Substitutions in a nanobody against a HEAT repeat protein

The target is a HEAT repeat domain-containing protein from Hyphomicrobiales.

Target sequence: MKQAGSAATQVELARRAHVTELFNRAAGQLGDGQLEVRLAAIYVLREIGRDFPDLADPVFELLQAHLRERRSRYEESEPPIDVRAIVETLRMRIAADEPSGEF

Starting nanobody: QVQLVESGGGVVQTGDSLMLSCTVSGHQDSIQVMGWFRQTPRKQREFVAAILADIDLAIYGNSVKGRFTVSRDNAKNMVYLRMNSLKPEDTAVYFCAVMIRIPNDDYLFESYRYWGQGTQVTVSS

In silico complex, binder last:
């Protein structure tokens, strides 16, 4: 068995694999029948996109796609709480990428 | 290359309304977000409002929700910001902005932000 490198490198690889598993699980849970499961998935995806910059675009695209599906089926004057949570997550992503104070 | 040209800024009184316009050219098929930010000398740049292009959804910053409306005209490649019930706290340079998604050489996508030159809005007491 060949050693795969430093302990720090091995920890980072394990962390990346775990985050990918969390992302895939949360993506599947966005369509769950239970509101609580859908909300938890949204908050997990929000944290993944914030903590892992290379996943920020995938999270954004996933939530936008899910919102499009839900919004077209739920044309209400006051959106459901999980739709509102998705919108807030997208807003946070848009606001967070601005350059700090300079052009 | 994306070019953004803002117009509509000026000096108004508390309670007035004002509409900003932005002409967007270049990379229209790659634009994912189009909207507005604002900047004062004492504060970090603040998100104001944006439209998610793929689903035509408006999103607002907390300080302007209910008072400001963002909209677009795709035929004219324009994005607008209607500002109602203006307050002195709304005084800022307002920037039109877009986010685009472009493939890079490593078969990945990168998001880029482009900014206009800014237009001054001043709200007097």
């Amino acid at each position: 068995m060949k050693q795969a490198g430093s302990a720090a490198t091995q920890v980072e690889l394990a962390r990346r694999a775990h985050v990918t598993e969390l992302f895939n699980r949360a993506a599947g849970q966005l369509g769950d029948g239970q509101l609580e499961v859908r909300l938890a998935a949204i908050y997990v995806l929000r944290e993944i996109g914030r903590d892992f910059p290379d996943l920020a675009d995938p999270v954004f695209e996933l939530l936008q796609a899910h919102l499009r599906e839900r919004r077209s089926r739920y044309e209400e004057s006051e959106p459901p709480i999980d739709v509102r949570a998705i919108v807030e997550t997208l807003r946070m992503r848009i606001a967070a990428d601005e350059p700090s104070g300079e052009f | 290359q994306v070019q953004l040209v803002e117009s509509g800024g000026g000096v108004v009184q508390t309670g007035d309304s004002l509409m900003l316009s932005c002409t967007v050219s270049g990379h229209q098929d790659s634009i994912q977000v189009m909207g507005w930010f604002r900047q004062t000398p004492r504060k970090q740049r603040e998100f104001v409002a944006a439209i998610l292009a793929d689903i035509d959804l408006a999103i607002y910053g907390n300080s302007v929700k209910g008072r400001f409306t963002v909209s677009r005209d795709n035929a004219k490649n324009m994005v607008y910001l209607r500002m109602n019930s203006l307050k002195p706290e709304d005084t800022a340079v307002y920037f039109c902005a877009v986010m685009i998604r472009i493939p890079n050489d490593d078969y990945l996508f990168e998001s880029y932000r482009y900014w206009g030159q800014g237009t001054q809005v001043t709200v007097s007491s």

All structures and binding outcomes here are computed predictions, not experimental measurements.

1. R113→H leaves the nanobody a weaker predicted binder. In CDR3, R113 lies against target D97 and E98, forms a salt bridge with D97 and hydrogen-bonds to the backbone of target I94, despite the nearby positive charge of target R93. Histidine only grazes target D97 and F103, and hydrogen bonds to target E61 and R68 disappear elsewhere. The shorter, mostly neutral ring probably lacks the reach this position needs, so R113 stays.

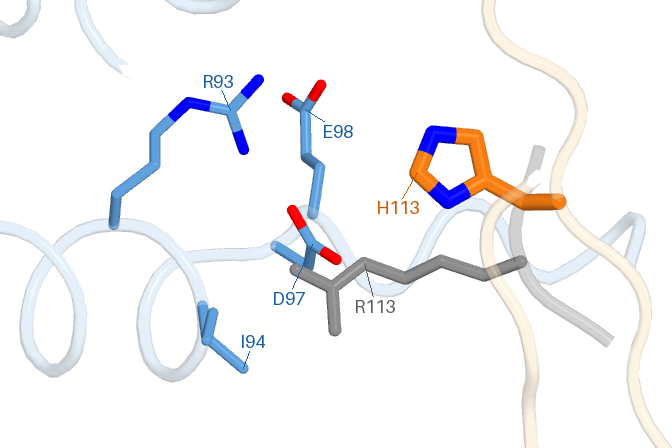
R113→H, with the old side chain in gray, the new one in orange, and target R93, I94, D97 and E98 in blue. Here and below, any dashes link polar atoms that lie close in one sampled model; only those that persist from model to model count as bonds in the text.

2. So here's the deal with the V33→A, D54→G mutant: it is predicted to bind the target worse. In CDR1, V33 rests against target F60 and I94, whereas alanine just brushes I94. In CDR2, glycine keeps the backbone hydrogen bond to target R68 and removes a negative charge near target E61, but gives up a hydrogen bond to target Q64. Either substitution could be responsible, and neither is kept.

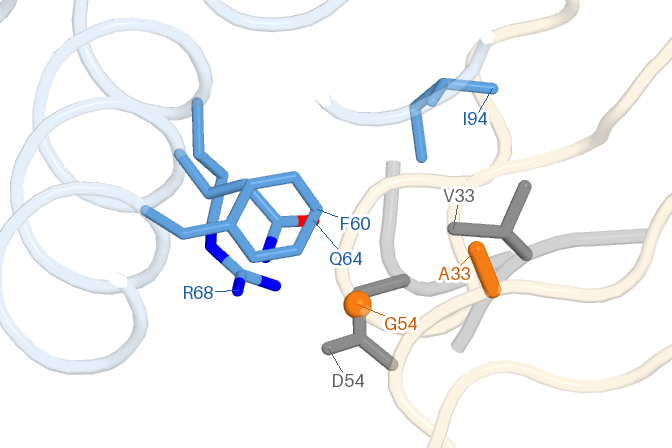
V33→A and D54→G, with target F60, Q64, R68 and I94.

3. The S111→N mutant is modelled as about as good a binder as the best design so far. S111 in CDR3 hydrogen-bonds to target D57. Asparagine does likewise and adds a bond from its backbone, but binder R45 loses contact with target E98, and binder D54 loses its bond to target Q64. The gains and losses may cancel, and serine stays.

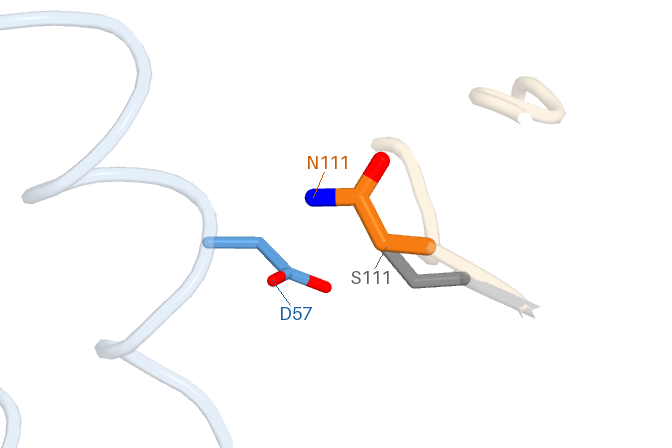
S111→N beside target D57.

4. Swapping in Y112→K is expected to make the nanobody a stronger binder. Neither residue at this CDR3 position touches the target consistently, so direct contacts do not explain the gain. Nearby, binder F109 now meets target E61 and binder S111 adds a backbone hydrogen bond to target D57, while binder R101 loses its packing against E61. Lysine may help the loop settle, or its charge may suit this acidic patch. Y112→K is carried forward.

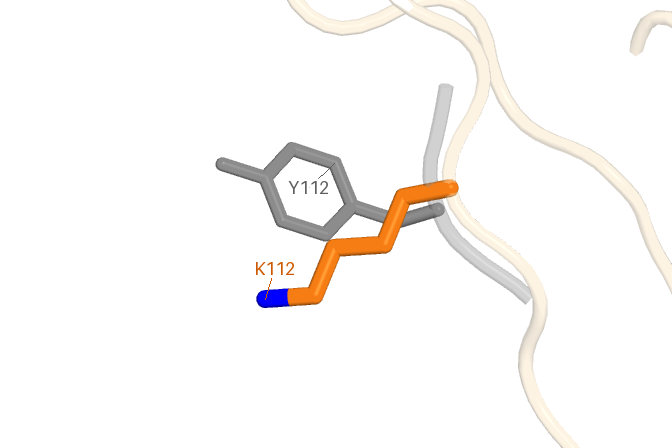
Y112→K, with no target residue close enough to be drawn.

5. Q32→K leaves the nanobody a stronger binder in the prediction. In CDR1, Q32 lies against target F60 and hydrogen-bonds to target E61. Lysine keeps the F60 contact and trades the hydrogen bond for a salt bridge with target D57, while binder D56 gains a backbone hydrogen bond to target R71. Lysine plausibly fits because it offers a hydrocarbon stem to the aromatic ring and a positive tip to the acid. Q32→K joins Y112→K.

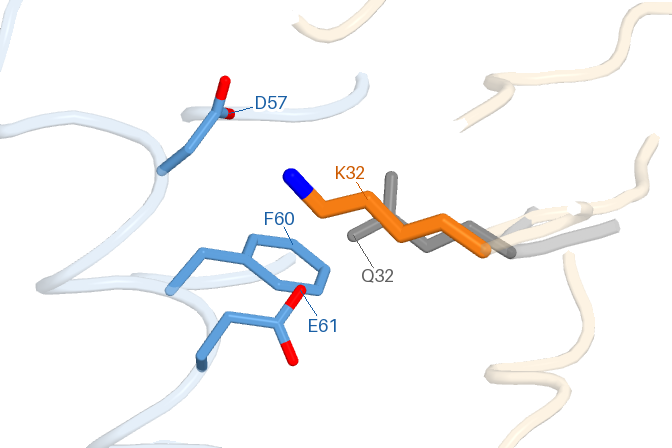
Q32→K, with target D57, F60 and E61.

6. Here's the deal with the L52→Y, L57→D mutant: it is predicted to bind far worse. In CDR2, L52 lightly touches target F60, Q64, L67, L90 and I94, while L57 rests on target L67, R71 and Y74. The mutant cannot be placed reliably on the target, so its contacts are unknown. Tyrosine may crowd a largely hydrophobic surface, and aspartate may put a charge where nonpolar packing is needed, but the effects cannot be separated. Both leucines stay.

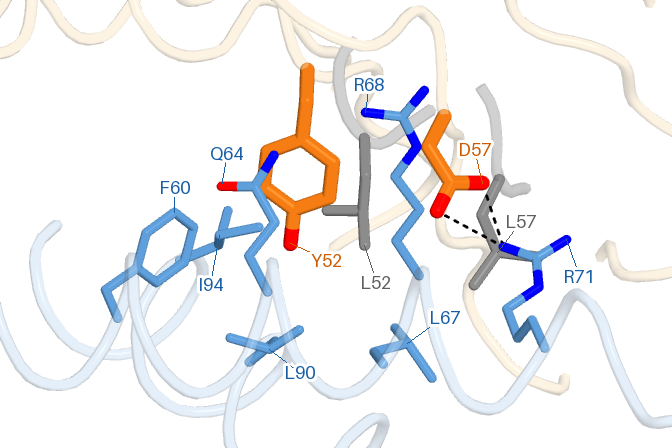
L52→Y and L57→D, with target F60, Q64, L67, R68, R71, L90 and I94.

7. Against this target, the D56→R, L108→Y mutant is a worse predicted binder than the best design so far. D56 in CDR2 makes a backbone hydrogen bond to target R71, whereas arginine finds no lasting contact. Position 108 in CDR3 has no regular partner before or after. The lost bond, perhaps with repulsion between the arginines, is a plausible cause, though L108→Y may contribute. Both substitutions are dropped.

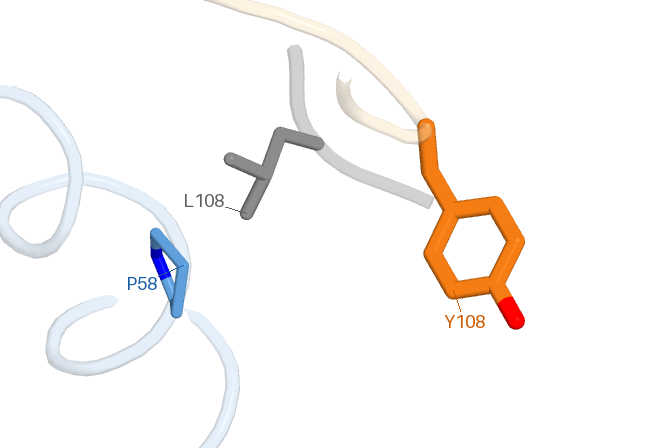
L108→Y near target P58.

8. Swapping in S111→P is expected to weaken binding. Binder S111 now hydrogen-bonds to target D57 through both its side chain and its backbone. Proline, which has neither a hydroxyl nor a backbone NH, simply leans against D57. A new salt bridge between binder R45 and target E98 apparently fails to make up for the missing bonds, so serine is retained.

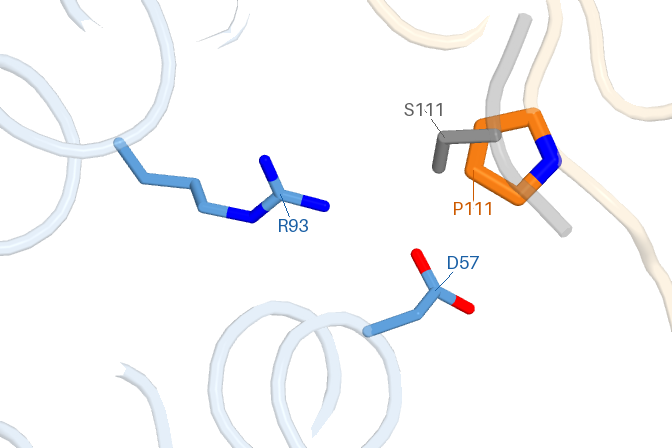
S111→P, with target D57 and R93.

9. F109→H leaves the nanobody an about equally good binder, as modelled. The phenylalanine in CDR3 lies against target D57 and E61, and histidine covers the same residues without adding a hydrogen bond. Either flat ring seems able to supply this packing. The best design so far keeps F109.

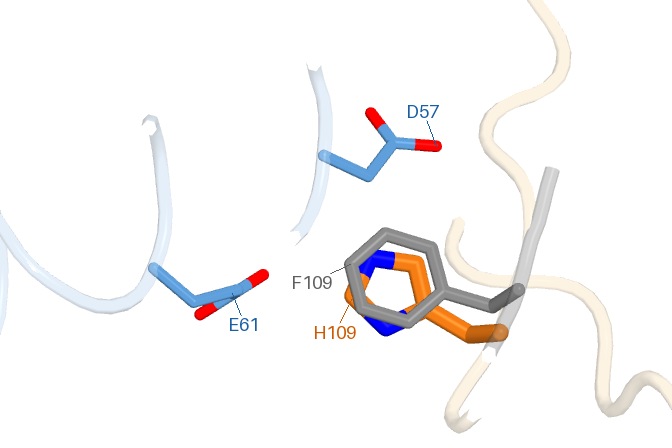
F109→H beside target D57 and E61.

10. So here's the deal with the F109→Y, R113→K mutant: it is predicted to bind better. Y109 preserves the ring's contacts with target D57 and E61 and adds a hydrogen bond to E61. K113 keeps the bond to the target backbone at I94 and adds one at A96, while giving up contact with target D97 and no longer sitting close to positive target R93. Elsewhere, binder I59 reaches target Y74 and binder L108 reaches target P58, though binder D54 loses its bond to target Q64. Either substitution or both could account for the gain, and they are carried forward together.

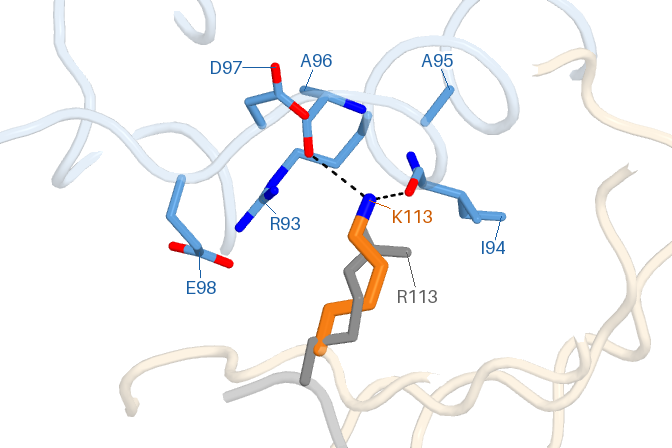
R113→K, with target R93, I94, A95, A96, D97 and E98.

11. The L57→Y mutant is computed to be about as good a binder as the best design so far. Binder L57 contacts target L67, R71 and Y74, and tyrosine keeps L67 and R71 while exchanging Y74 for target V87. Binder I59 also loses Y74, but binder D54 regains its bond to target Q64. The site seems to tolerate a larger side chain that still offers nonpolar surface. With no clear gain, L57 stays.

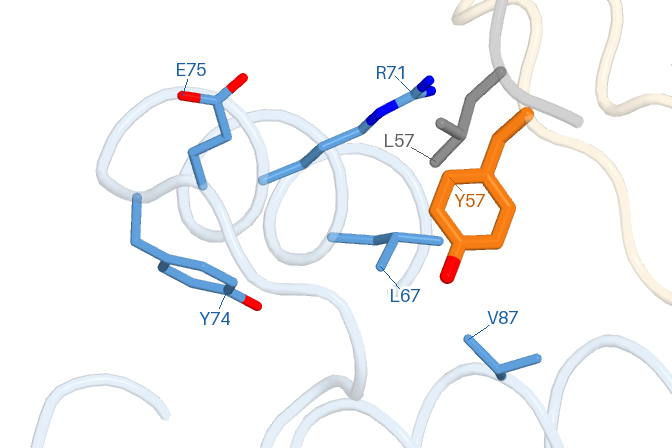
L57→Y, with target L67, R71, Y74, E75 and V87.

12. Swapping in I59→N is expected to leave the nanobody a far weaker binder. I59 in CDR2 nestles against target Y74, V87 and R91. Asparagine touches target E88 and R91 and hydrogen-bonds to R91, but loses Y74 and V87. The nanobody also shifts on the target, so that binder K32 loses its salt bridge with target D57 and binder F47 leaves target I94. Hydrophobic packing here probably anchors the binding orientation in a way the new hydrogen bond cannot. I59 is retained.

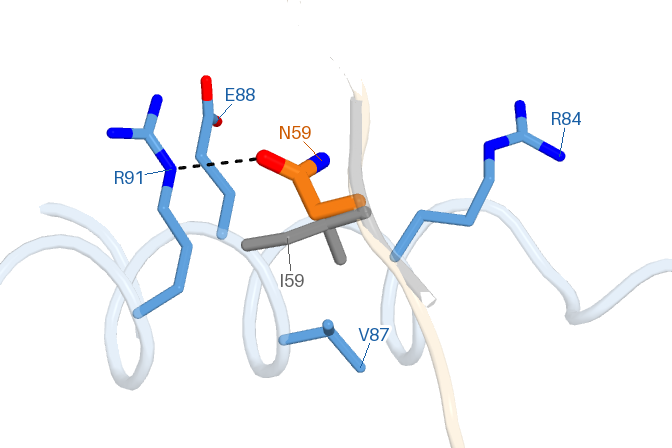
I59→N, with the old binder laid onto the new pose, near target R84, V87, E88 and R91.

13. Y107→F leaves predicted binding about the same. Y107 in CDR3 touches the target's D54, whereas phenylalanine, lacking the hydroxyl, has no persistent partner. Binder L108 loses target P58, and binder N62 gains a hydrogen bond to target R91. The tyrosine's contact appears to matter little, but removing it brings no benefit, so Y107 stays.

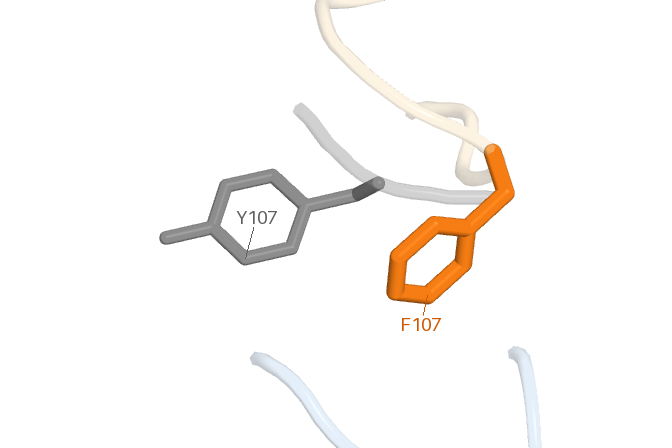
Y107→F, with the old binder laid onto the new pose and no target residue close enough to be drawn.

14. Here's the deal with the D56→N mutant: it is modelled to bind about as well. Both residues hydrogen-bond to target R71 through their backbone. Binder D54 recovers its bond to target Q64, while binder L108 loses target P58. A negative charge thus seems unnecessary at binder position 56, and what may count is the backbone bond, which asparagine keeps and arginine loses. D56 remains.

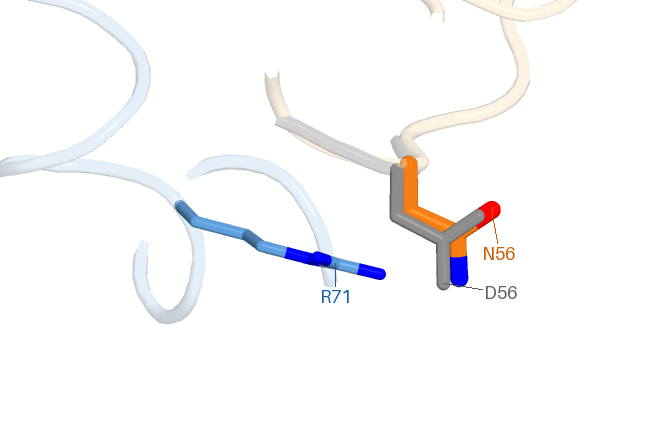
D56→N beside target R71.

15. Against this target, the L52→W, S111→P mutant is a far worse predicted binder than the best design so far. No trustworthy complex emerges to show what becomes of L52's light contacts around target F60, L67 and L90, or of S111's bonds to target D57. Proline alone is unfavorable in mutant 8, on an earlier design. The larger drop here suggests that tryptophan adds harm, perhaps through its bulk. Neither substitution is kept.

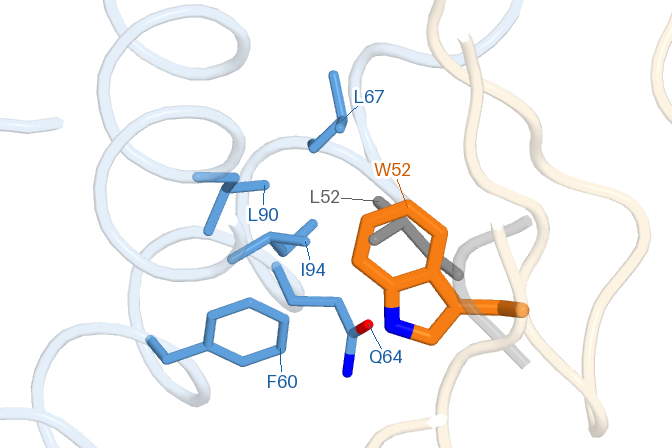
L52→W, with the mutant laid onto the earlier design's pose, near target F60, Q64, L67, L90 and I94.

16. Swapping in R101→K is expected to leave the nanobody an about equally good binder. Both side chains at this CDR3 position form a salt bridge with target E61. Elsewhere, binder N62 and K65 pick up target R91 and Y74, respectively, while binder V33 loses target F60. The positive charge seems to matter more than the group carrying it, and R101 stays.

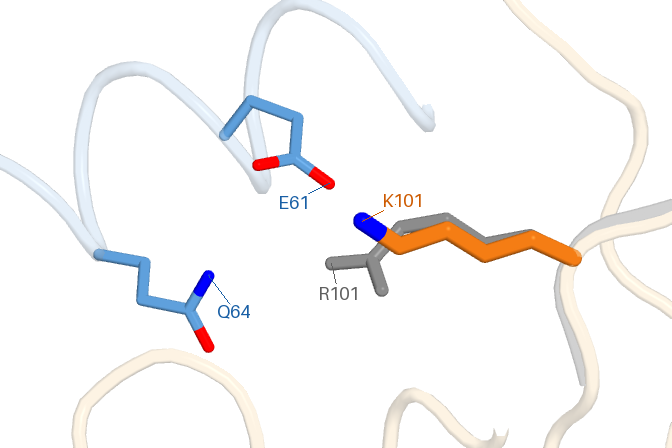
R101→K, with target E61 and Q64.

17. I59→V leaves the nanobody a weaker predicted binder. Valine, one carbon smaller, keeps contact with target R91 but no longer reaches target Y74 or V87. Other contacts rearrange: binder L52 settles against target F60 and L90, for example, while binder D56 loses its bond to target R71. Together with the asparagine result, this suggests that position 59 needs reach as well as hydrophobicity. Isoleucine stays.

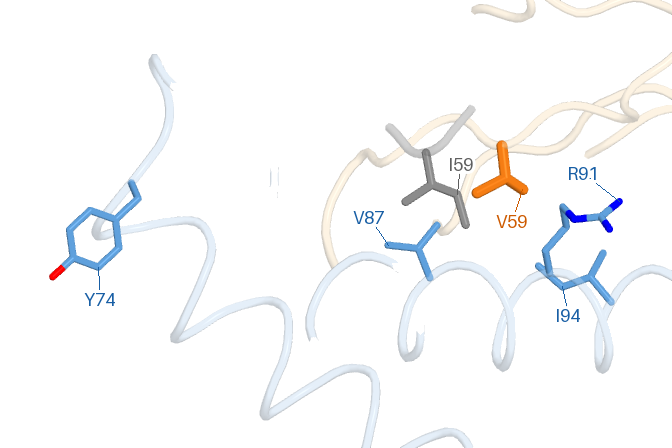
I59→V, with target Y74, V87, R91 and I94.

18. So here's the deal with the L52→Q, S111→K mutant: it is predicted to bind far worse. Its position on the target is too uncertain for new contacts to be read. Glutamine may be too polar for the surface that L52 faces around target F60, L67, L90 and I94. Lysine, despite its complementary charge, may not reproduce serine's short-range bonds to target D57. Neither can be blamed alone, and both are discarded.

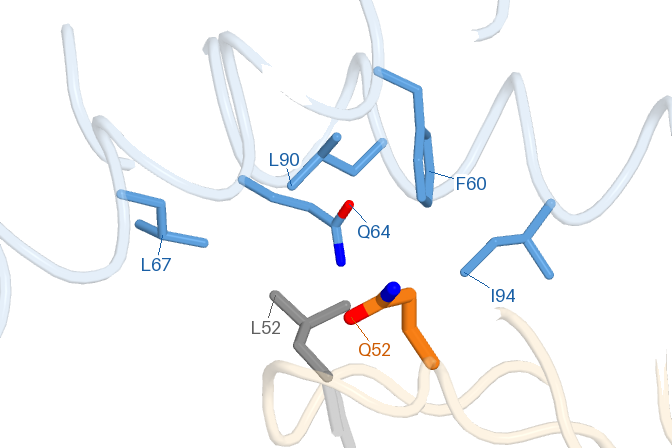
L52→Q, with target F60, Q64, L67, L90 and I94.

The best design overall is mutant 10, which carries Q32→K, F109→Y, Y112→K and R113→K. It is predicted to bind far better than the starting nanobody, and its interface is modelled with confidence.

Final sequence: QVQLVESGGGVVQTGDSLMLSCTVSGHQDSIKVMGWFRQTPRKQREFVAAILADIDLAIYGNSVKGRFTVSRDNAKNMVYLRMNSLKPEDTAVYFCAVMIRIPNDDYLYESKKYWGQGTQVTVSS

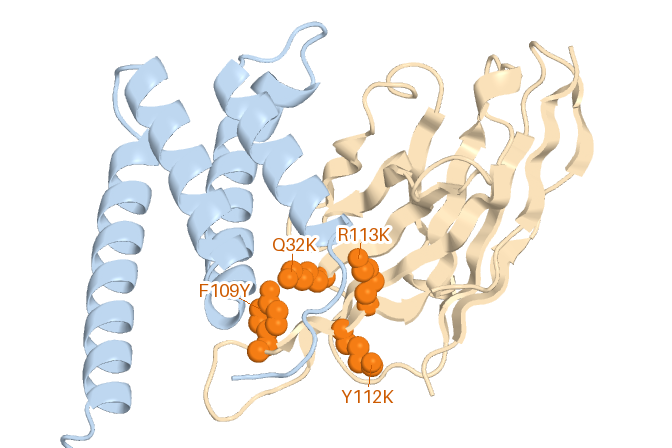
The whole final complex, with the target in pale blue, the binder in pale orange and the side chains that differ from the start as orange spheres.

Around target D57 and E61, the predictions favor positive charges and hydrogen-bond donors. On the binder, that means lysine at 32, arginine or lysine at 101, and a small polar residue such as serine or asparagine at 111. Lysine at 112 also helps, apparently indirectly. Tyrosine at 109 and lysine at 113 are favored as a pair, with the former bonding to target E61 and the latter to the target backbone at I94 and A96.

Across target F60, L67, Y74, V87 and I94, the predictions favor well-fitted nonpolar side chains. Binder I59 is the clearest case, supported by V33, L52, and leucine or tyrosine at 57. Binder F37, F47, I55 and M99 add packing but are untested, while the backbone of binder residues 54 to 56 holds target R68 and R71.

The predictions argue against a smaller or polar residue at binder position 59, proline at 111 and histidine at 113. Every mutant that replaces L52 with a bulky aromatic or polar residue fares far worse, although each carries another substitution too. The same caution applies to V33→A, D54→G, D56→R, L57→D, L108→Y and S111→K, which appear only in unfavorable pairs.